# Designing a minibinder against a flavodoxin domain

The starting design is a 65-residue minibinder with a helix, three strands and a short C-terminal tail, and the prediction finds no reliable way to seat it on its target. That target is a flavodoxin domain-containing protein from a Candidatus Dojkabacteria bacterium, possibly just one domain of it.

Target sequence: MKKVLITYASLTGNTQFIATEIYDELVKNSDWDIIIKPINEFADAKELGKFDYIIIGASTWGDGDVAPGTEDIFEYIFNSDTDLSKTYLSYFGLGDKKYNEYNTAIVYIEEKITKNLDGKRIGKILQIDGYPNSENINIAVNWASENIELFNKKNT

Starting binder: SREREERMKAAQVARIAAALKARGITDYEIRPRPVYRESVPDGEPAFIAAPVYERIDGELIRVFQ

In silico complex, binder last:
């Protein structure tokens, strides 16, 4: 059975809301072992290597940072000896195009996981402009459904 | 319960207020609301979403996604 993690770095709940909508869609349409958990609740970065597929979301705060309270866990993860070479990942972010630092946090996270931990990205990095209205929810759910199909093809 | 929902709202507001204070943001509104999911018992929020609006030159601007 495939083990799937949906995780997020969220303070105001907008990224968590999108992650939750993705979770609900995936649980409805698969028999996979799927959990949803905020990134700051992982005590050991090696826990991430136990998943076959990870969807990770983060919003960009004003100067390009991840959500407050998740900086230390991300720094720990990026500099750990965790091996993600057998893990596929998809990345989504929430941002605002009015700011120069549009979705830079999720792009940075993808870069570090790919380069430092050998994670393998599936699909494009999804960059959502704004908050979780019905249009943005549909975009995220469709993107996740497409990526799951790609992941399933690579692992069947 | 309503009491648990209010505690959840207060906790979320406090976390956000601390983060805003650390960033030097002082003129803002936090608008907490419950989010429900079918997998969570009726009457219990799964979490609290709490959009933040910062007042800049008299205009509320949504900040943080």

All structures and effects on binding here are computed judgments of a modelled interface, not measurements. Each variant is made from the best design so far, the incumbent, and compared with it. Target residues are always labelled as such, and all others belong to the binder.

## 1. R37→Y, A50→N and R62→I

This variant scores below the starting design and is dropped. It removes positive charges from a loop (R37) and the third strand (R62), and adds an amide to the second strand (A50). Neither design has a dependable pose, so contacts cannot explain the difference.

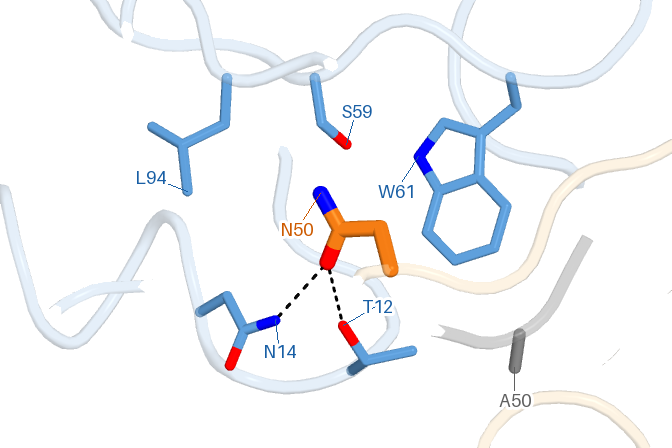
A50→N near target T12, N14 and W61, with the old binder laid onto the new pose; the old side chain is gray, the new one orange and target residues blue. Only one of the repeated predictions is pictured each time, with dashes for its possible hydrogen bonds; the text counts only contacts that most of the models share.

## 2. V63→A

Trimming V63 in the tail to alanine is predicted to be neutral. The binder lacks a settled position with either side chain, and the starting design remains the incumbent.

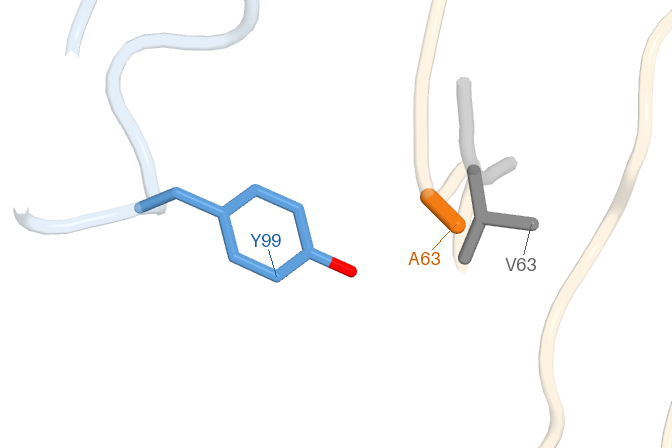
V63→A beside target Y99.

## 3. A50→L, V52→E and Q65→M

Together these mutations are expected to reduce affinity, and none is kept. The second strand gains bulk and a negative charge, while the last residue loses its side-chain amide. With the placement still uncertain, no particular contact can be blamed.

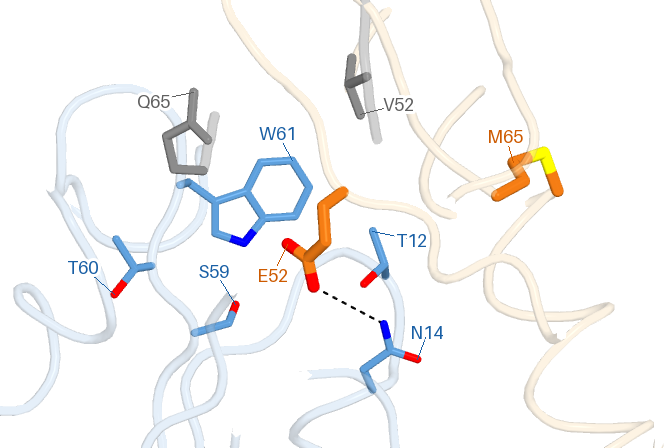
Q65→M and V52→E near target T12, N14 and W61, with the old binder laid onto the new pose.

## 4. P51→K

With lysine replacing P51 in the second strand, the variant scores far above the starting design and becomes the incumbent. The binder now takes a well-defined pose, in which K51 lies against target Y131.

Proline restricts the backbone and has no amide hydrogen to donate, so it often fits strands poorly. Its removal may let this strand adopt a shape that suits the target, while lysine's long hydrocarbon stem offers a surface for the aromatic ring. The comparison does not separate these two effects.

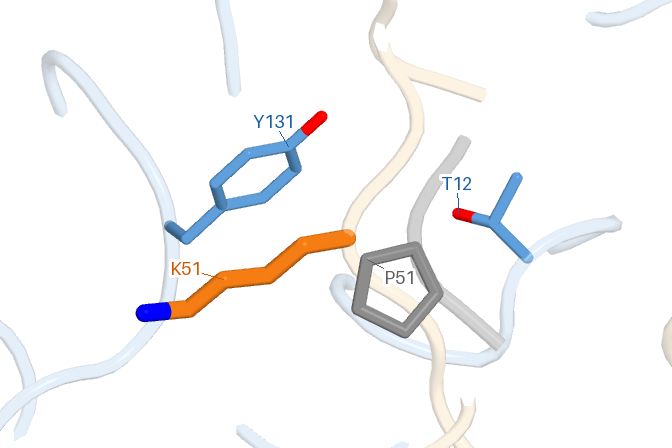
P51→K with target T12 and Y131.

## 5. R37→N, A49→N and R62→V

This combination is expected to be a much weaker binder and is discarded. In the incumbent, R37 rests on target T20 and forms a salt bridge with target D24, and A49 sits against target G13. R62 contacts target Y131 and pairs with the acidic target residues D96 and D129.

The variant no longer docks reliably. Lost charge pairing is a plausible cause, as is crowding where alanine's methyl group approached the target, but the mutations are not tested apart.

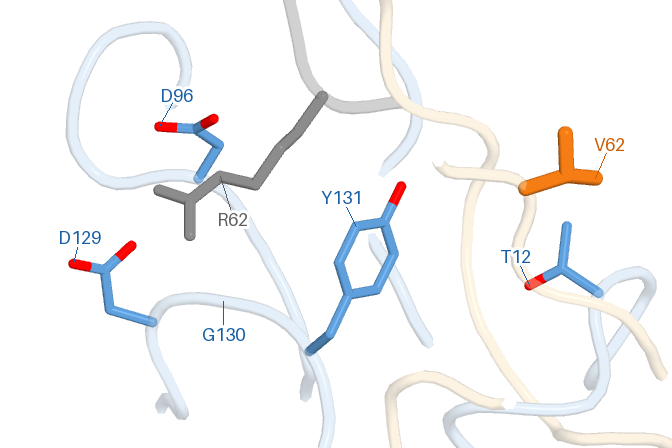
R62→V near target D96, D129 and Y131, with the variant laid onto the earlier design's pose.

## 6. R37→W

Tryptophan at loop position 37 is predicted to be deleterious, so arginine stays. The ring keeps the contact with target T20, reaches target Y23 and I36, and hydrogen-bonds to target D24. F47 also gains packing against target G13 and T20. The salt bridge to target D24 is gone, however, which suggests that complementary charge is worth more here than broader contact.

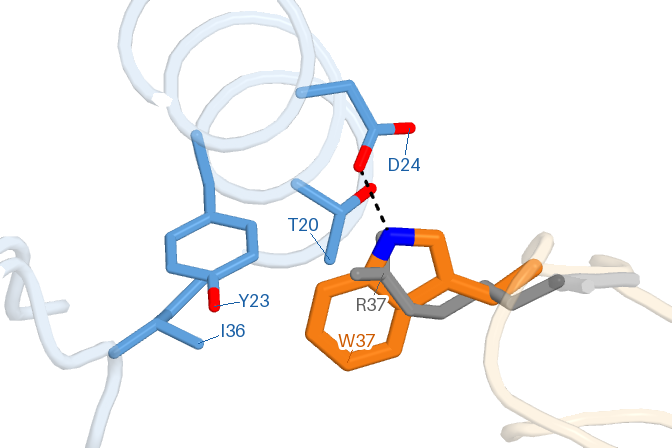
R37→W among target T20, Y23, D24 and I36.

## 7. V63→A

Made again, now alongside K51, V63→A is expected to enhance affinity greatly and is carried forward. Valine leaned on target W61, whereas alanine lies against target Y131 and makes a backbone hydrogen bond to target D96. The backbone of Q65 gains a bond to target W61, and Q12 gains one to the backbone of target T12. R62 shifts from target Y131 to target Y99, giving up its salt bridges to target D96 and D129.

Removing a side chain that branches next to the backbone probably lets the tail settle into these hydrogen bonds. The same mutation was neutral in variant 2, so its value appears to depend on the binder already being seated.

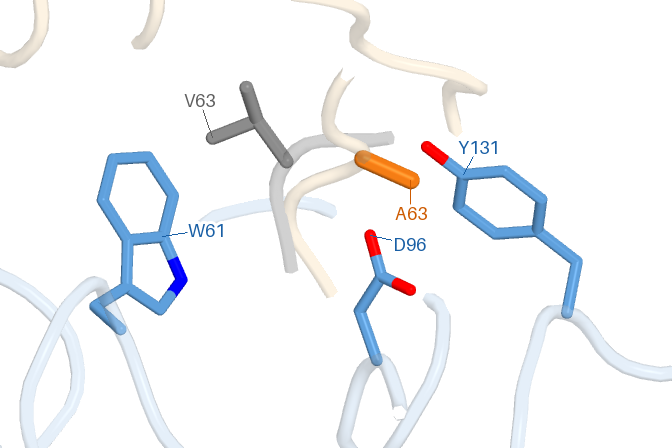
V63→A with target W61, D96 and Y131.

## 8. A17→I

Isoleucine at helix position 17 scores far below the incumbent and is rejected. Neither residue makes lasting contact with the target, yet nearby L20 loses its packing against target W61. The extra bulk may shift the helix against the rest of the binder, disturbing the interface indirectly.

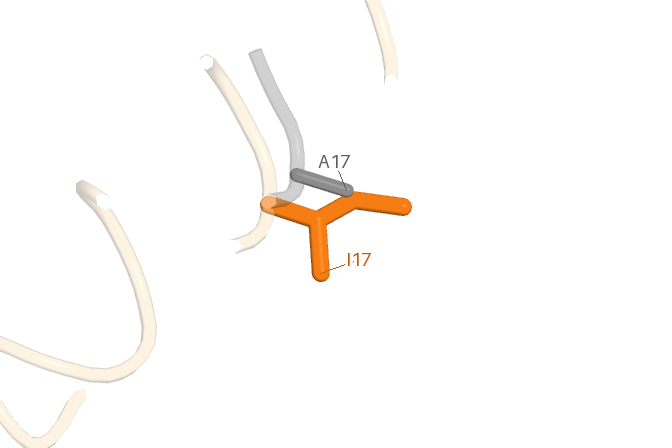
A17→I, with no target residue close enough to be drawn.

## 9. F64→Y

Adding a hydroxyl to F64 leaves predicted binding about the same, and the incumbent stands. Tyrosine preserves the packing against target W61 and the backbone hydrogen bond to target Y131, but loses the contact with target Y99. Either aromatic ring seems adequate at this point in the tail.

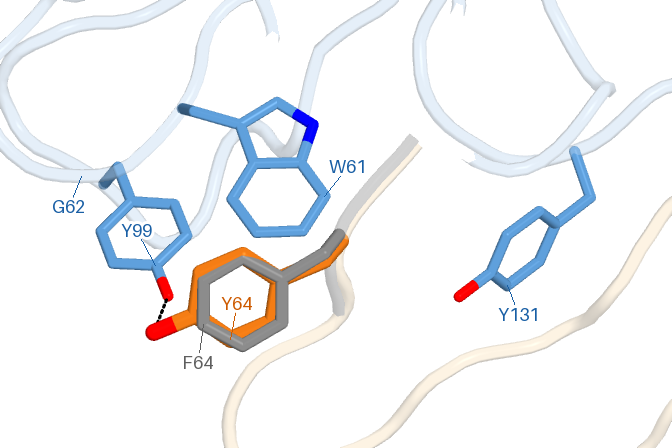
F64→Y near target W61, Y99 and Y131.

## 10. Q12→H, L20→T and E54→R

The variant is expected to be a weaker binder and is set aside. On the helix, H12 keeps glutamine's hydrogen bond to the backbone of target T12 but loses the one to target L11. The binder's new T20 still meets target W61, though threonine offers less nonpolar surface than leucine. Strand position 54 has no persistent target contact in either form.

Elsewhere, I16 and A19 gain contact with target L11, while R23 leaves target W61 and A63 loses its bond to target D96. This rearrangement may be the cost, but it cannot be traced to one mutation.

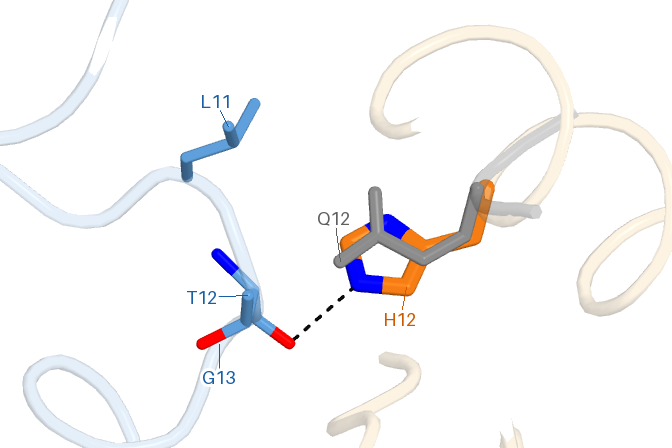
Q12→H beside target L11, T12 and G13.

## 11. E38→A, R62→P and Q65→Y

These mutations are predicted to be neutral as a set and are not adopted. Loop position 38 does not engage the target. P62 trades arginine's packing against target Y99 for contact with target Y131 and a backbone bond to target K98. Y65 retains the backbone bonds to target S59 and W61 and adds a hydrogen bond to target D96.

Meanwhile, Y53 and A63 lose contact with target Y131, and A63 loses its bond to target D96. Gains and losses appear to cancel.

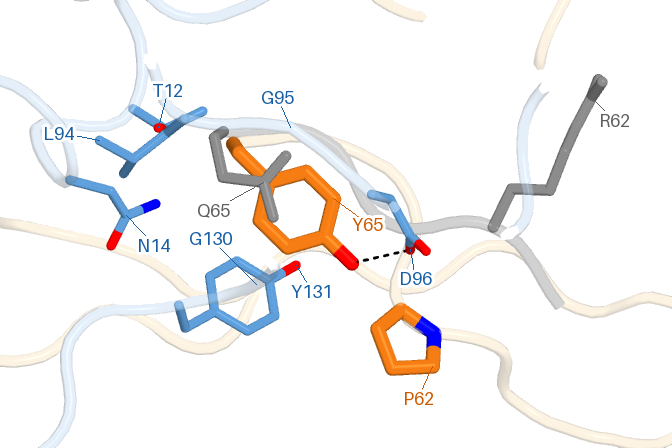
Q65→Y and R62→P near target L94, G95, D96, G130 and Y131.

## 12. I61→V

Shortening I61 in the third strand to valine scores level with the incumbent, which is retained. This residue's backbone hydrogen bond moves from target K98 to target Y99, and the backbone of A63 also bonds to target Y99. Because position 61 interacts through its main chain, the missing carbon probably matters little.

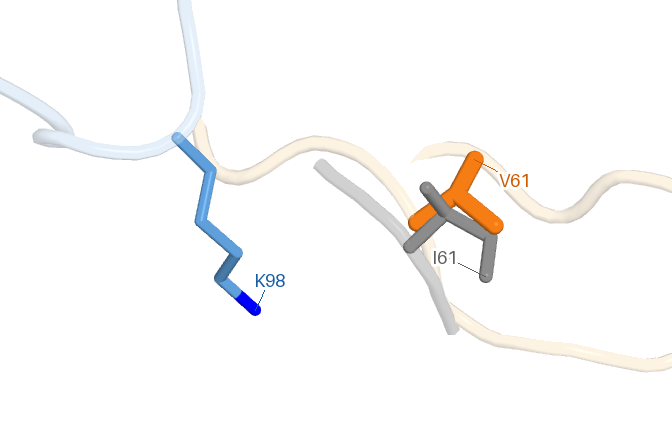
I61→V beside target K98.

## 13. I16→N

Asparagine at helix position 16 is expected to reduce affinity sharply, so isoleucine is kept. Both side chains touch target T12, and asparagine even adds a hydrogen bond to the backbone of target L11. However, Q12 loses its bond to the backbone of target T12, A63 loses its bond to target D96, and R62 leaves target Y99 to pair with target D96.

A nonpolar side chain seems to suit this spot. An amide must shed water to enter an interface, and its new hydrogen bond may not repay that cost and the disruption elsewhere.

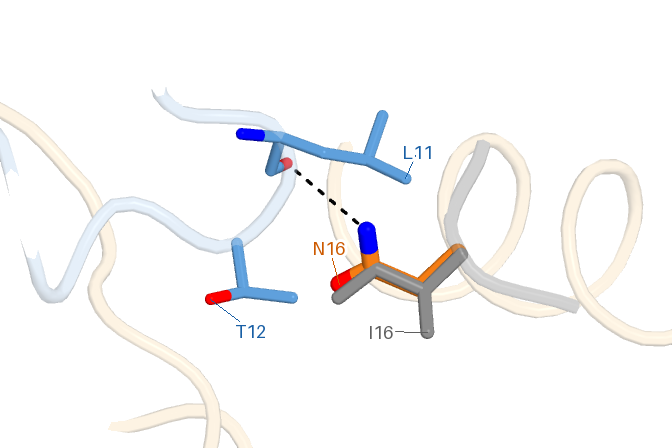
I16→N with target L11 and T12.

## 14. F47→M

Methionine in place of F47 in the second strand is predicted to be deleterious and is not kept. Both residues lie against target Q16, F17 and T20, so the list of partners does not explain the result. A flat, rigid ring may cover this face of the target helix better than a flexible chain does.

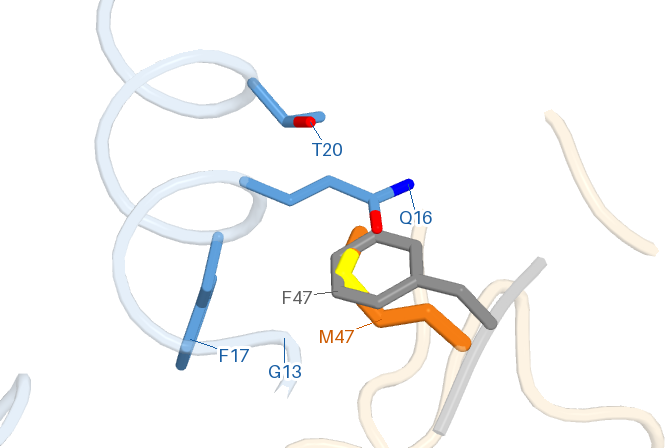
F47→M against target Q16, F17 and T20.

## 15. K51→P, A63→V and Q65→P

This variant, with two reversions and a terminal proline, scores far below the incumbent and is discarded. P51 still touches target Y131, but V63 only grazes the target and lacks alanine's bond to target D96. The backbone bonds of residue 65 switch from target S59 and W61 to target T12 and N14, and F64 loses its bond to target Y131.

R62 recovers its salt bridges to target D96 and D129, evidently without making up the loss. The result agrees with variants 4 and 7, although the share due to P65 is unknown.

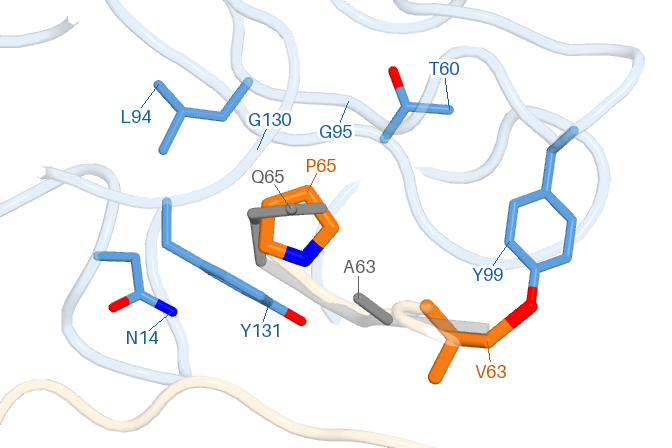
Q65→P and A63→V near target N14, T60, G95, Y99 and Y131.

## 16. I56→V, I61→G and F64→Y

The combination is expected to be a stronger binder and becomes the incumbent, with all three mutations retained. Strand position 56 has no stable target contact before or after. G61 loses the backbone bond to target K98 and only brushes target K98 and Y99. Y64 keeps the packing against target W61 and the backbone bond to target Y131.

The gains lie elsewhere: R23 forms a salt bridge with target E71, and R62 forms one with target E101 while its backbone bonds to target Y99. Glycine's flexibility might help its neighbor R62 into place. F64→Y was neutral alone, but none of the three can be individually credited.

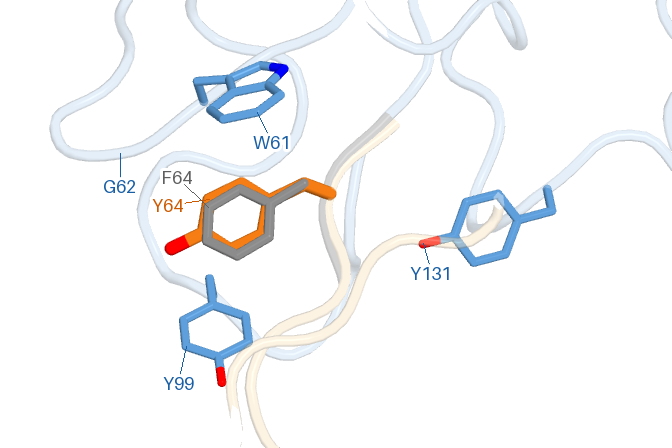
F64→Y with target W61, G62, Y99 and Y131.

## 17. A63→K

Lysine at position 63 is predicted to be neutral, and alanine stays. The backbone bond to target D96 and the contact with target Y131 both survive, and lysine adds packing against target D96. A long side chain therefore fits, which suggests that valine's drawback is its branched shape more than its size.

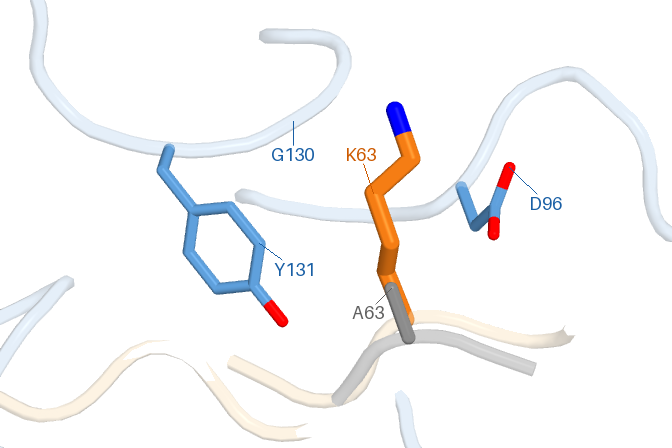
A63→K near target D96, G130 and Y131.

## 18. Q12→L

Replacing Q12 with leucine has no clear effect on expected affinity, so the incumbent is unchanged. Hydrogen bonds to the backbone of target L11 and T12 give way to packing against target T12. I16 gains contact with target L11, while R23 loses its salt bridge to target E71. Nonpolar contact can apparently stand in for hydrogen bonding here.

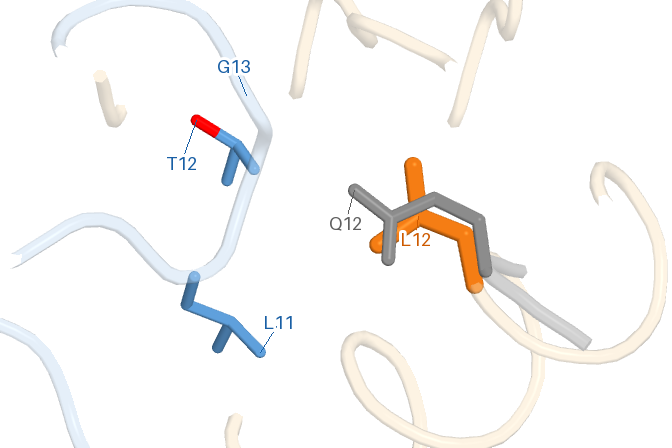
Q12→L beside target L11, T12 and G13.

## 19. I16→T, V35→Y and Y64→M

This set is predicted to be strongly deleterious and is rejected. T16 still meets target T12. In the first strand, Y35 keeps valine's contact with target F17, extends to target T20 and hydrogen-bonds to target E21. M64 stays against target W61 but loses the backbone bond to target Y131.

Packing also disappears between L20 and target W61, V52 and target T12, and Y53 and target Y131. A polar residue at 16 is a suspect, given variant 13, but the added bulk at 35 or the lost ring at 64 could also be responsible.

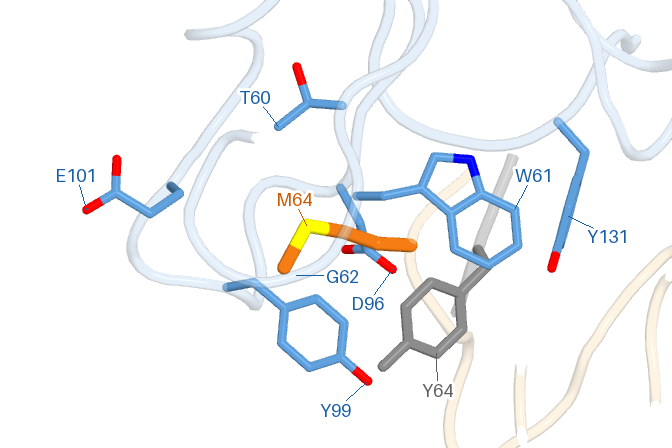
Y64→M near target W61, Y99 and Y131.

## The resulting design

The best design is variant 16, which carries P51→K, I56→V, I61→G, V63→A and F64→Y. It scores far above the starting design, and its interface is predicted with confidence.

Final binder: SREREERMKAAQVARIAAALKARGITDYEIRPRPVYRESVPDGEPAFIAAKVYERVDGELGRAYQ

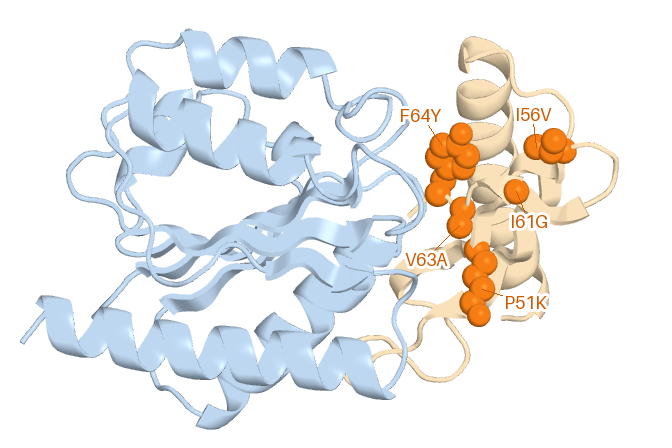
The whole final complex, with the target pale blue, the binder pale orange and side chains that differ from the start as orange spheres.

## What this target wants from a binder

The predictions favor a strand and tail whose backbone can hydrogen-bond to the target. A50 and V52 bond in this way to target T12, N14 and Y131, and residues 62 to 65 to target S59, W61, D96, Y99 and Y131. This arrangement is best served by lysine rather than proline at 51, and alanine or lysine rather than valine at 63. Either phenylalanine or tyrosine suits position 64, against target W61.

Around that core, the models favor nonpolar packing: isoleucine at 16 against target T12, and phenylalanine at 47 against target Q16 and F17. L20 on target W61 and the small A49 on target G13 also contribute contacts, though they were changed only in combinations. Arginines at 23, 37 and 62 pair with target E71, D24 and E101 respectively, with the most direct support for R37.

Positions 12 and 61 appear tolerant. The predictions argue against a polar residue at 16, added bulk at 17, losing the charge at 37 or the ring at 47, and changes that pull the tail's backbone away from its partners.